# Shaping a minibinder against the UPF0102 protein SYO3AOP1_0546

A phenylalanine on a loop of SYO3AOP1_0546, a UPF0102 protein from Hydrogenothermaceae, formed the landmark of this binding site. Two helices of a 94-residue minibinder gathered around its ring. All structures and outcomes described here were predicted by computation, and none came from an experiment.

Target sequence: MDKTQKGKFFEDKAVRYLESIGYKVLHKNYRSKYGEIDIIAETDNVIVFVEVKGRFTENFGSGEESITKKKIDKIVKTALQFIEENNLQGKDFRFDVVALKGNQIFHLENAFSLE

Starting binder: SRLERAIRFLIVFMNGSNKDIREKVAKIKEEDKKVLKEVADDFGPLQEVNGFQGFSPEAKEQFDEQFDKALEAFLKVARKYLTDEEIEKYYANQ

The ring belonged to target Phe60, and it met Ile7, Leu10 and Ile11 of binder helix 1 and Ala40, Phe43 and Gln47 of helix 3. Helix 3 continued across the target's strands toward Ile67, Ile72 and Phe112, while helix 4 lay against target Phe106 and Leu108. Each trial was compared with the reference, meaning the best design up to that point.

## Helix 3 and the hydrophobic surface

The first trial changed binder phenylalanine 43 to tryptophan and phenylalanine 52 to leucine. Phe43 had rested on target Phe60, and Phe52 on target Ile67, Ile72 and Phe112. The calculation favored the pair, and both changes entered the reference.

Trp43 only grazed Phe60, while Leu52 met target Ile67, Ala111 and Phe112. Binder Val49 reached target Val97, and binder Gln53 gained a backbone hydrogen bond with Ile67. The smaller leucine may have let the helix settle differently, although this trial could not separate the two changes.

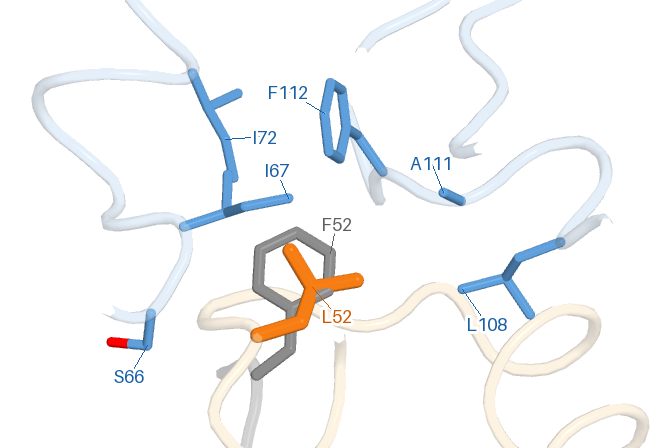
Binder phenylalanine 52 to leucine, with the old side chain gray, the new one orange, and target residues including Ile67, Ala111 and Phe112 blue. Each close-up shows one of several predicted models, with close polar atoms joined by dashes; the discussion ignores those that don't recur across predictions.

Next came binder glycine 54 to proline, at a position that had shared a backbone hydrogen bond with target Ser113. The variant was a poorer predicted binder. Pro54 held no stable contact, and neighboring Leu52 and Gln53 lost interactions too. Proline lacks an amide hydrogen and restricts the backbone, which probably distorted this end of the helix.

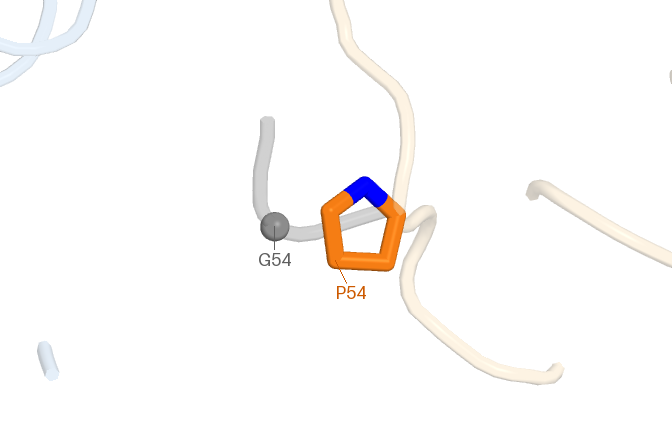
Binder glycine 54 to proline, with the old binder laid onto the new pose and no target residue near enough to draw.

Changing binder proline 45 to alanine replaced a residue that touched target Ala99, Lys101, Gln104, Ile105 and Phe106. This was expected to help, and it was carried forward. Ala45 retained only Ala99, but binder Asp41 and Asp42 now reached target Lys101 and Gln104, respectively. Alanine suits a helix much better than proline, so a more regular backbone plausibly outweighed the lost contacts.

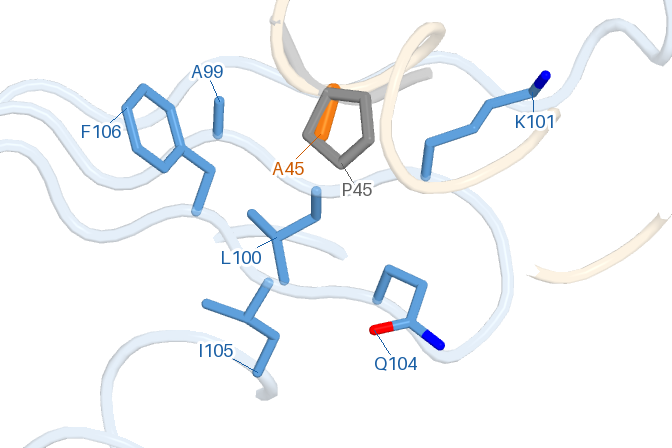
Binder proline 45 to alanine, beside target Ala99, Lys101, Gln104 and Phe106.

## The strands and the neighboring Ile67 patch

The fourth trial combined binder aspartate 42 to histidine with glutamine 62 to methionine. Asp42 had touched target Gln104, while Gln62 lay on target Leu108 and hydrogen-bonded to the backbone of Glu109. The result was inferior by the score. His42 scarcely reached Gln104, and Met62 touched target Phe106 and Leu108 without the hydrogen bond. Nonpolar contact may have been a poor exchange for these polar partners.

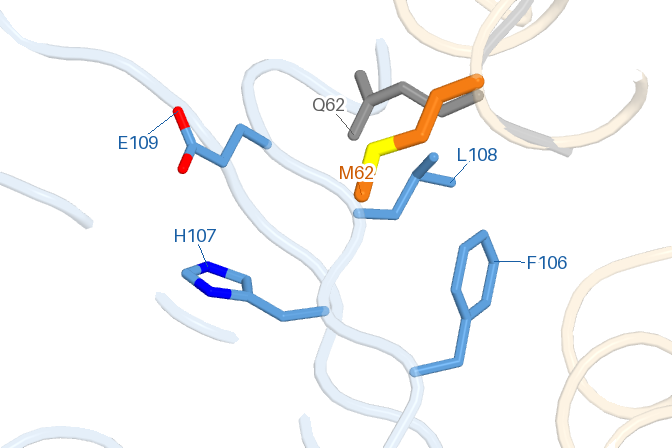
Binder glutamine 62 to methionine, beside target Phe106, Leu108 and Glu109.

Binder glutamate 31 to serine was then paired with leucine 52 to glycine. Glu31 had no lasting target contact, whereas Leu52 sat against target Ile67 and Ala111. A weaker binder was predicted. Neither new residue engaged the target. Glycine removes a hydrophobic side chain and tends to loosen helices, making it the likelier cause, though it was not tested alone.

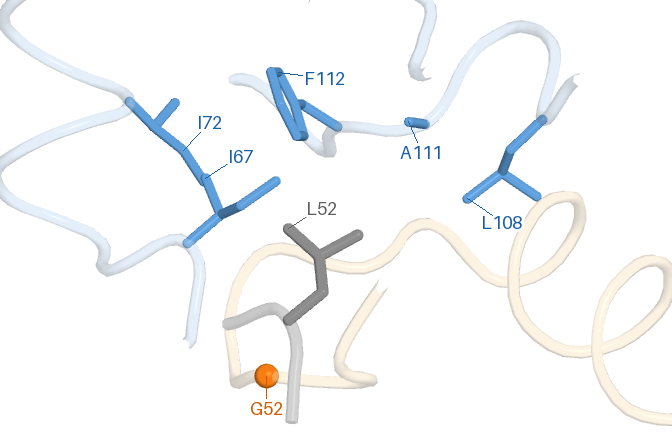
Binder leucine 52 to glycine, facing target Ile67, Leu108 and Ala111.

Another trial changed binder glutamate 48 to tyrosine and phenylalanine 55 to lysine. Glu48 had formed a salt bridge with target Arg55, and Phe55 had leaned on target Leu108. The calculation disfavored the combination.

Tyr48 reached target Lys53, Ser66 and Val97 and formed hydrogen bonds with target Glu51 and, backbone to backbone, Ile67. Lys55 merely brushed target Ala111. Losing the salt bridge, or placing a charge beside a hydrophobic patch, may have cost more than the tyrosine's contacts supplied.

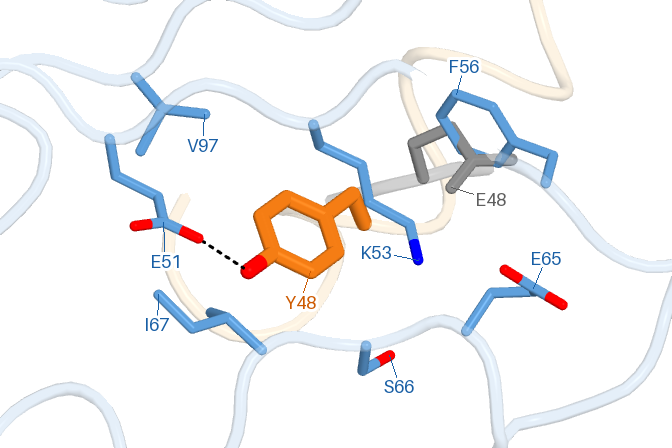
Binder glutamate 48 to tyrosine, among target Glu51, Lys53, Ser66, Ile67 and Val97.

The seventh trial changed binder glutamate 48 to methionine, again removing the partner of target Arg55, and glutamine 66 to tyrosine, where Gln66 had touched target Phe106. This design was superior by the score and became the reference.

Met48 lay along target Lys53, Gly54, Arg55 and Ala99. Tyr66 covered target Ile105 and Phe106 and hydrogen-bonded to the Ile105 backbone. Lysine and arginine have nonpolar stems beneath their charged tips, which a flexible methionine can follow, while tyrosine offers both a ring and a hydroxyl. Either change, or both, could account for the gain.

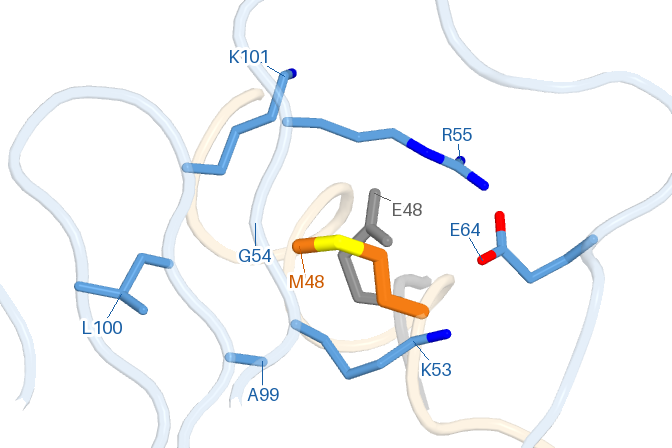
Binder glutamate 48 to methionine, beside target Lys53, Gly54, Arg55 and Ala99.

## The C-terminal turns of helix 3

Binder glycine 51 to leucine was tried together with phenylalanine 55 to methionine. Gly51 had been just within reach of target Ser66, and Phe55 by now rested on target Ile72 and Phe112. The design was a much poorer predicted binder. Leu51 pressed against Ser66, while Met55 only skimmed target Leu108 and Ala111. Crowding at one position and lost aromatic packing at the other were both plausible causes.

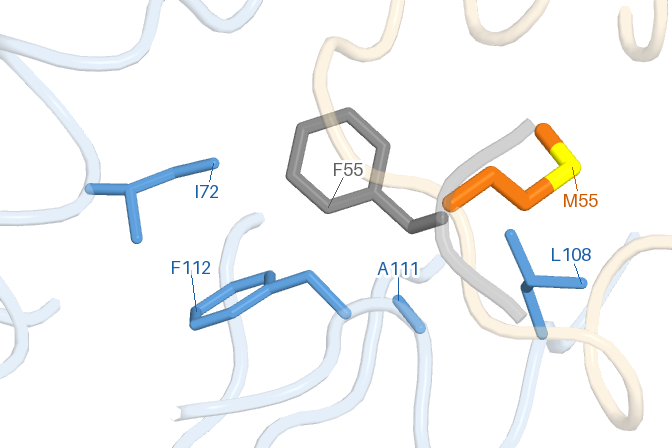
Binder phenylalanine 55 to methionine, near target Ile72, Leu108, Ala111 and Phe112.

A single change, binder methionine 48 to serine, shortened the side chain that spanned target Lys53, Gly54, Arg55 and Ala99. It was expected to hurt greatly. Ser48 kept only Arg55, and binder Val49, Leu52 and Phe55 each lost a hydrophobic partner. The methionine's reach apparently helped to seat this whole stretch of helix.

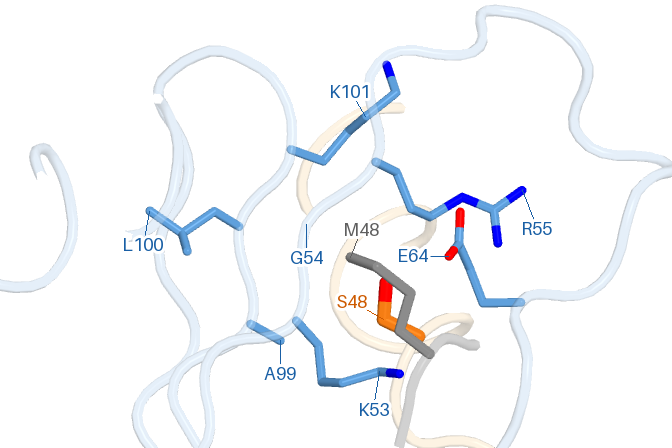
Binder methionine 48 to serine, beside target Lys53, Arg55 and Ala99.

Binder leucine 52 to phenylalanine restored the starting residue where the leucine touched target Ile67 and Leu108. The reversal was disfavored by the calculation. Phe52 contacted target Ile67, Ile72, Ala111 and Phe112, but binder Phe55 lost Phe112 and binder Val49 lost target Val97. The larger ring seemed to gain contacts at its neighbors' expense. Made alone, this change showed a computed preference for leucine in this background.

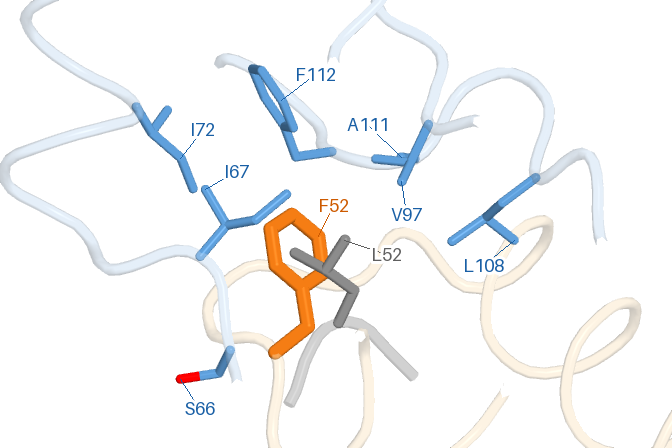
Binder leucine 52 to phenylalanine, among target Ile67, Ile72, Leu108 and Phe112.

The next change was binder glycine 51 to glutamine, at the point of faint contact with target Ser66. The variant was far inferior by the score. Gln51 lay against Ser66, while binder Leu52 and Phe55 parted from target Leu108 and Phe112, respectively. Together with the earlier leucine variant, this suggested that the position had little room for a sizable side chain, polar or nonpolar.

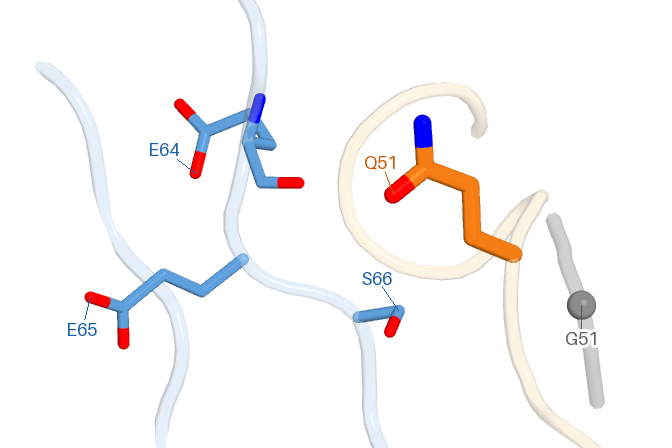
Binder glycine 51 to glutamine, next to target Glu64, Glu65 and Ser66.

## Polar contacts along helices 3 and 4

The twelfth trial changed binder glutamine 47 to phenylalanine and glutamine 62 to isoleucine. Gln47 had touched target Phe60 and Glu64 and hydrogen-bonded to the Gly61 backbone. Gln62 had lain along target Phe106, Leu108 and Glu109, bonding to the Glu109 backbone. The calculation strongly disfavored the pair. No reliable binding arrangement emerged, so new contacts could not be read. Neither replacement can make a side-chain hydrogen bond, which offered one possible reason.

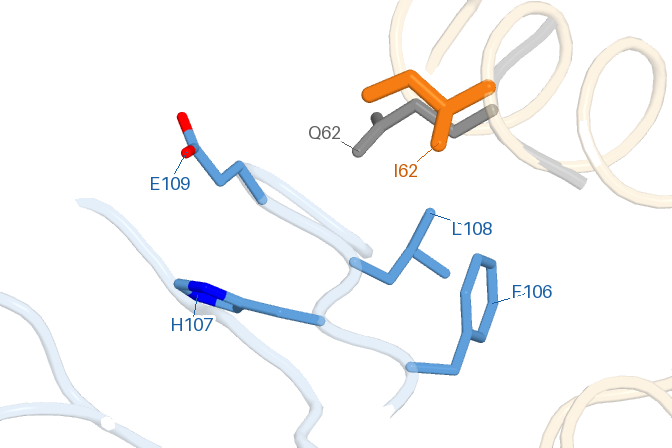
Binder glutamine 62 to isoleucine, with target Phe106, Leu108 and Glu109.

Binder lysine 37 to leucine and glutamate 38 to asparagine altered residues that lightly touched target Glu58 and Gln104, respectively. The design was expected to be a weaker binder. Leu37 had no persistent contact, and Asn38 stayed at the fringe of Gln104. A lost attraction between the lysine and target Glu58 may have mattered, but these marginal contacts explained little.

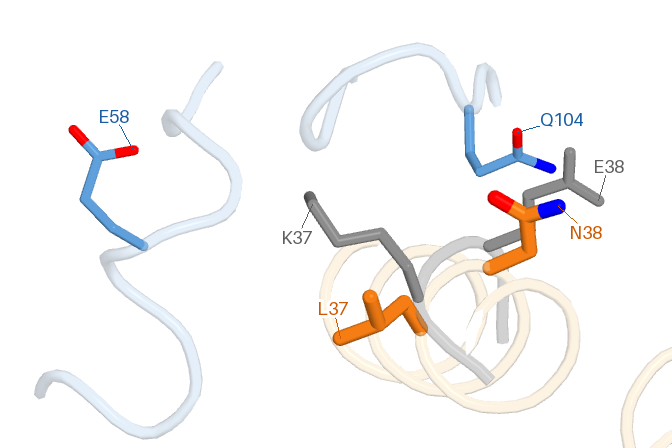
Binder lysine 37 to leucine and glutamate 38 to asparagine, near target Glu58 and Gln104.

On helix 4, binder glutamate 58 to isoleucine replaced a residue that rested against target Asn110 and hydrogen-bonded to it. Predicted binding was much poorer. Ile58 hardly reached target Glu109 and Asn110, and binder Phe55 lost target Phe112. This loop probably called for a polar partner, and the branched hydrocarbon of isoleucine could not supply the bond.

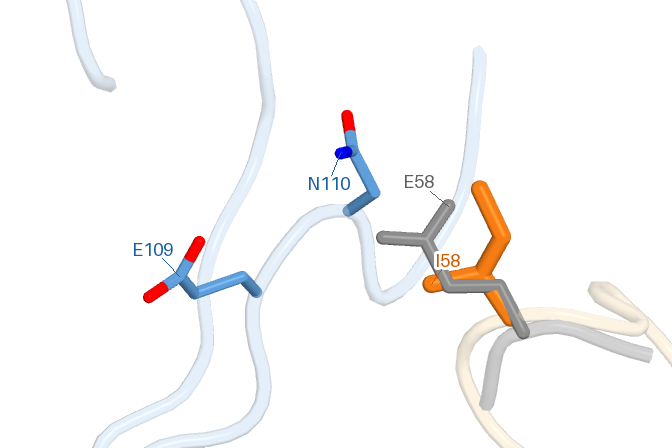
Binder glutamate 58 to isoleucine, beside target Glu109 and Asn110.

Binder glutamine 47 to glutamate was next combined with methionine 48 to tyrosine. Gln47 had bonded to target Gly61 beside Glu64, and Met48 had covered target Lys53 through Arg55 and Ala99. By the score, the result was far inferior. The binder could not be placed with confidence. A negative charge near Glu64 may have been repelled, or the rigid ring may have fitted badly where methionine could bend.

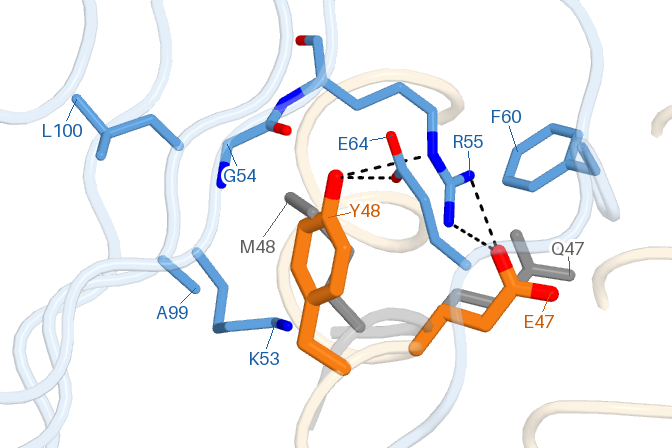
Binder glutamine 47 to glutamate and methionine 48 to tyrosine, with target Lys53, Arg55, Phe60 and Glu64.

The following trial changed binder glutamine 62 to arginine and tyrosine 66 to leucine. Both old residues had touched target Phe106, and they bonded to the backbones of target Glu109 and Ile105, respectively. These changes were expected to hurt substantially. Arg62 made only glancing contact with target Leu108, and Leu66 kept just Phe106. Losing both hydrogen bonds likely loosened the hold of helix 4 along the strand.

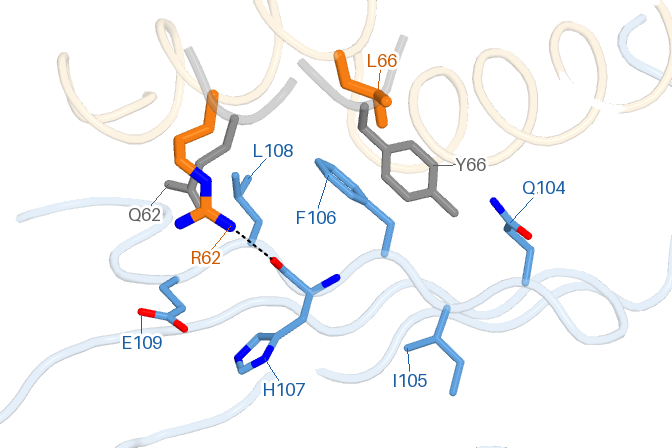
Binder glutamine 62 to arginine and tyrosine 66 to leucine, along target Gln104 through Glu109.

Binder glutamine 47 to valine and glutamine 62 to tyrosine again replaced the amides bonded to target Gly61 and Glu109. A far weaker binder was predicted, and its position on the target was too uncertain for contacts to be assigned. Glutamine's length and neutral amide may have suited both sites, although neither position was changed alone.

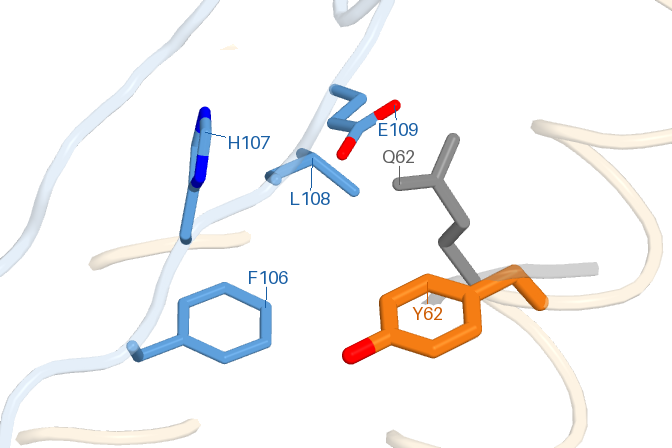
Binder glutamine 62 to tyrosine, with target Phe106, Leu108 and Glu109.

Binder aspartate 41 to serine accompanied methionine 48 to tryptophan. Asp41 had touched target Gln104 and formed a salt bridge with Lys101, while Met48 lay across target Lys53, Gly54, Arg55 and Ala99. This pair was heavily disfavored by the calculation, and no dependable model of the complex resulted. Serine lacks the charge for the bridge, and tryptophan may have been too bulky, but their effects could not be separated.

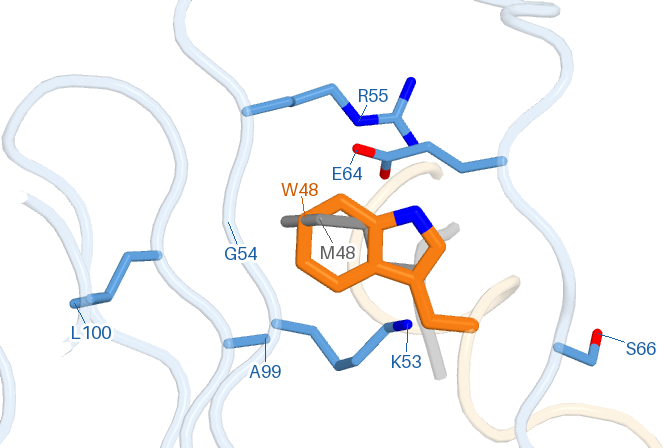
Binder methionine 48 to tryptophan, with target Lys53, Arg55, Glu64 and Ala99.

## The interface as a whole

The best design overall came from the seventh trial and was a far better predicted binder than the start. It carried phenylalanine 43 to tryptophan, proline 45 to alanine, glutamate 48 to methionine, phenylalanine 52 to leucine and glutamine 66 to tyrosine.

Final binder: SRLERAIRFLIVFMNGSNKDIREKVAKIKEEDKKVLKEVADDWGALQMVNGLQGFSPEAKEQFDEYFDKALEAFLKVARKYLTDEEIEKYYANQ

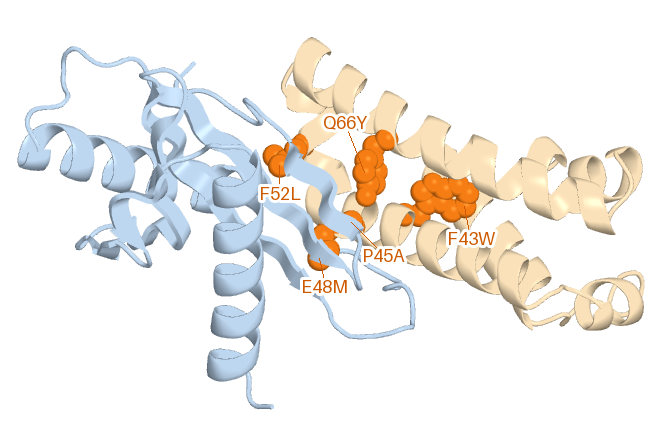
The whole final complex, with the target pale blue, the binder pale orange, and side chains that differ from the start as orange spheres.

The predictions favored a hydrophobic center with side chains of well-matched size. On the binder, that meant flexible Met48 along target Lys53 and Arg55, medium-sized Leu52 against target Ile67 and Leu108, and aromatic Phe55 on target Ile72 and Phe112, with small residues at binder positions 45 and 51. Binder Ile7, Leu10, Ile11 and Ala40 surrounded target Phe60, and binder Leu46 and Val49 covered target Phe106, though none of these was varied.

Around that center, the favored design used binder Gln47, Gln62 and Tyr66 to hydrogen-bond to the target's backbone. Binder Glu58 paired with target Asn110, and binder Asp41 and Asp42 with target Lys101 and Gln104. Of these polar residues, only Glu58 was tested alone.

The calculations argued against proline at binder positions 45 and 54, added bulk at 51, phenylalanine at 52, serine at 48 and isoleucine at 58. With less certainty, because the changes came in pairs, they also discouraged aromatic rings at 48 and giving up the hydrogen bonds to the target's backbone.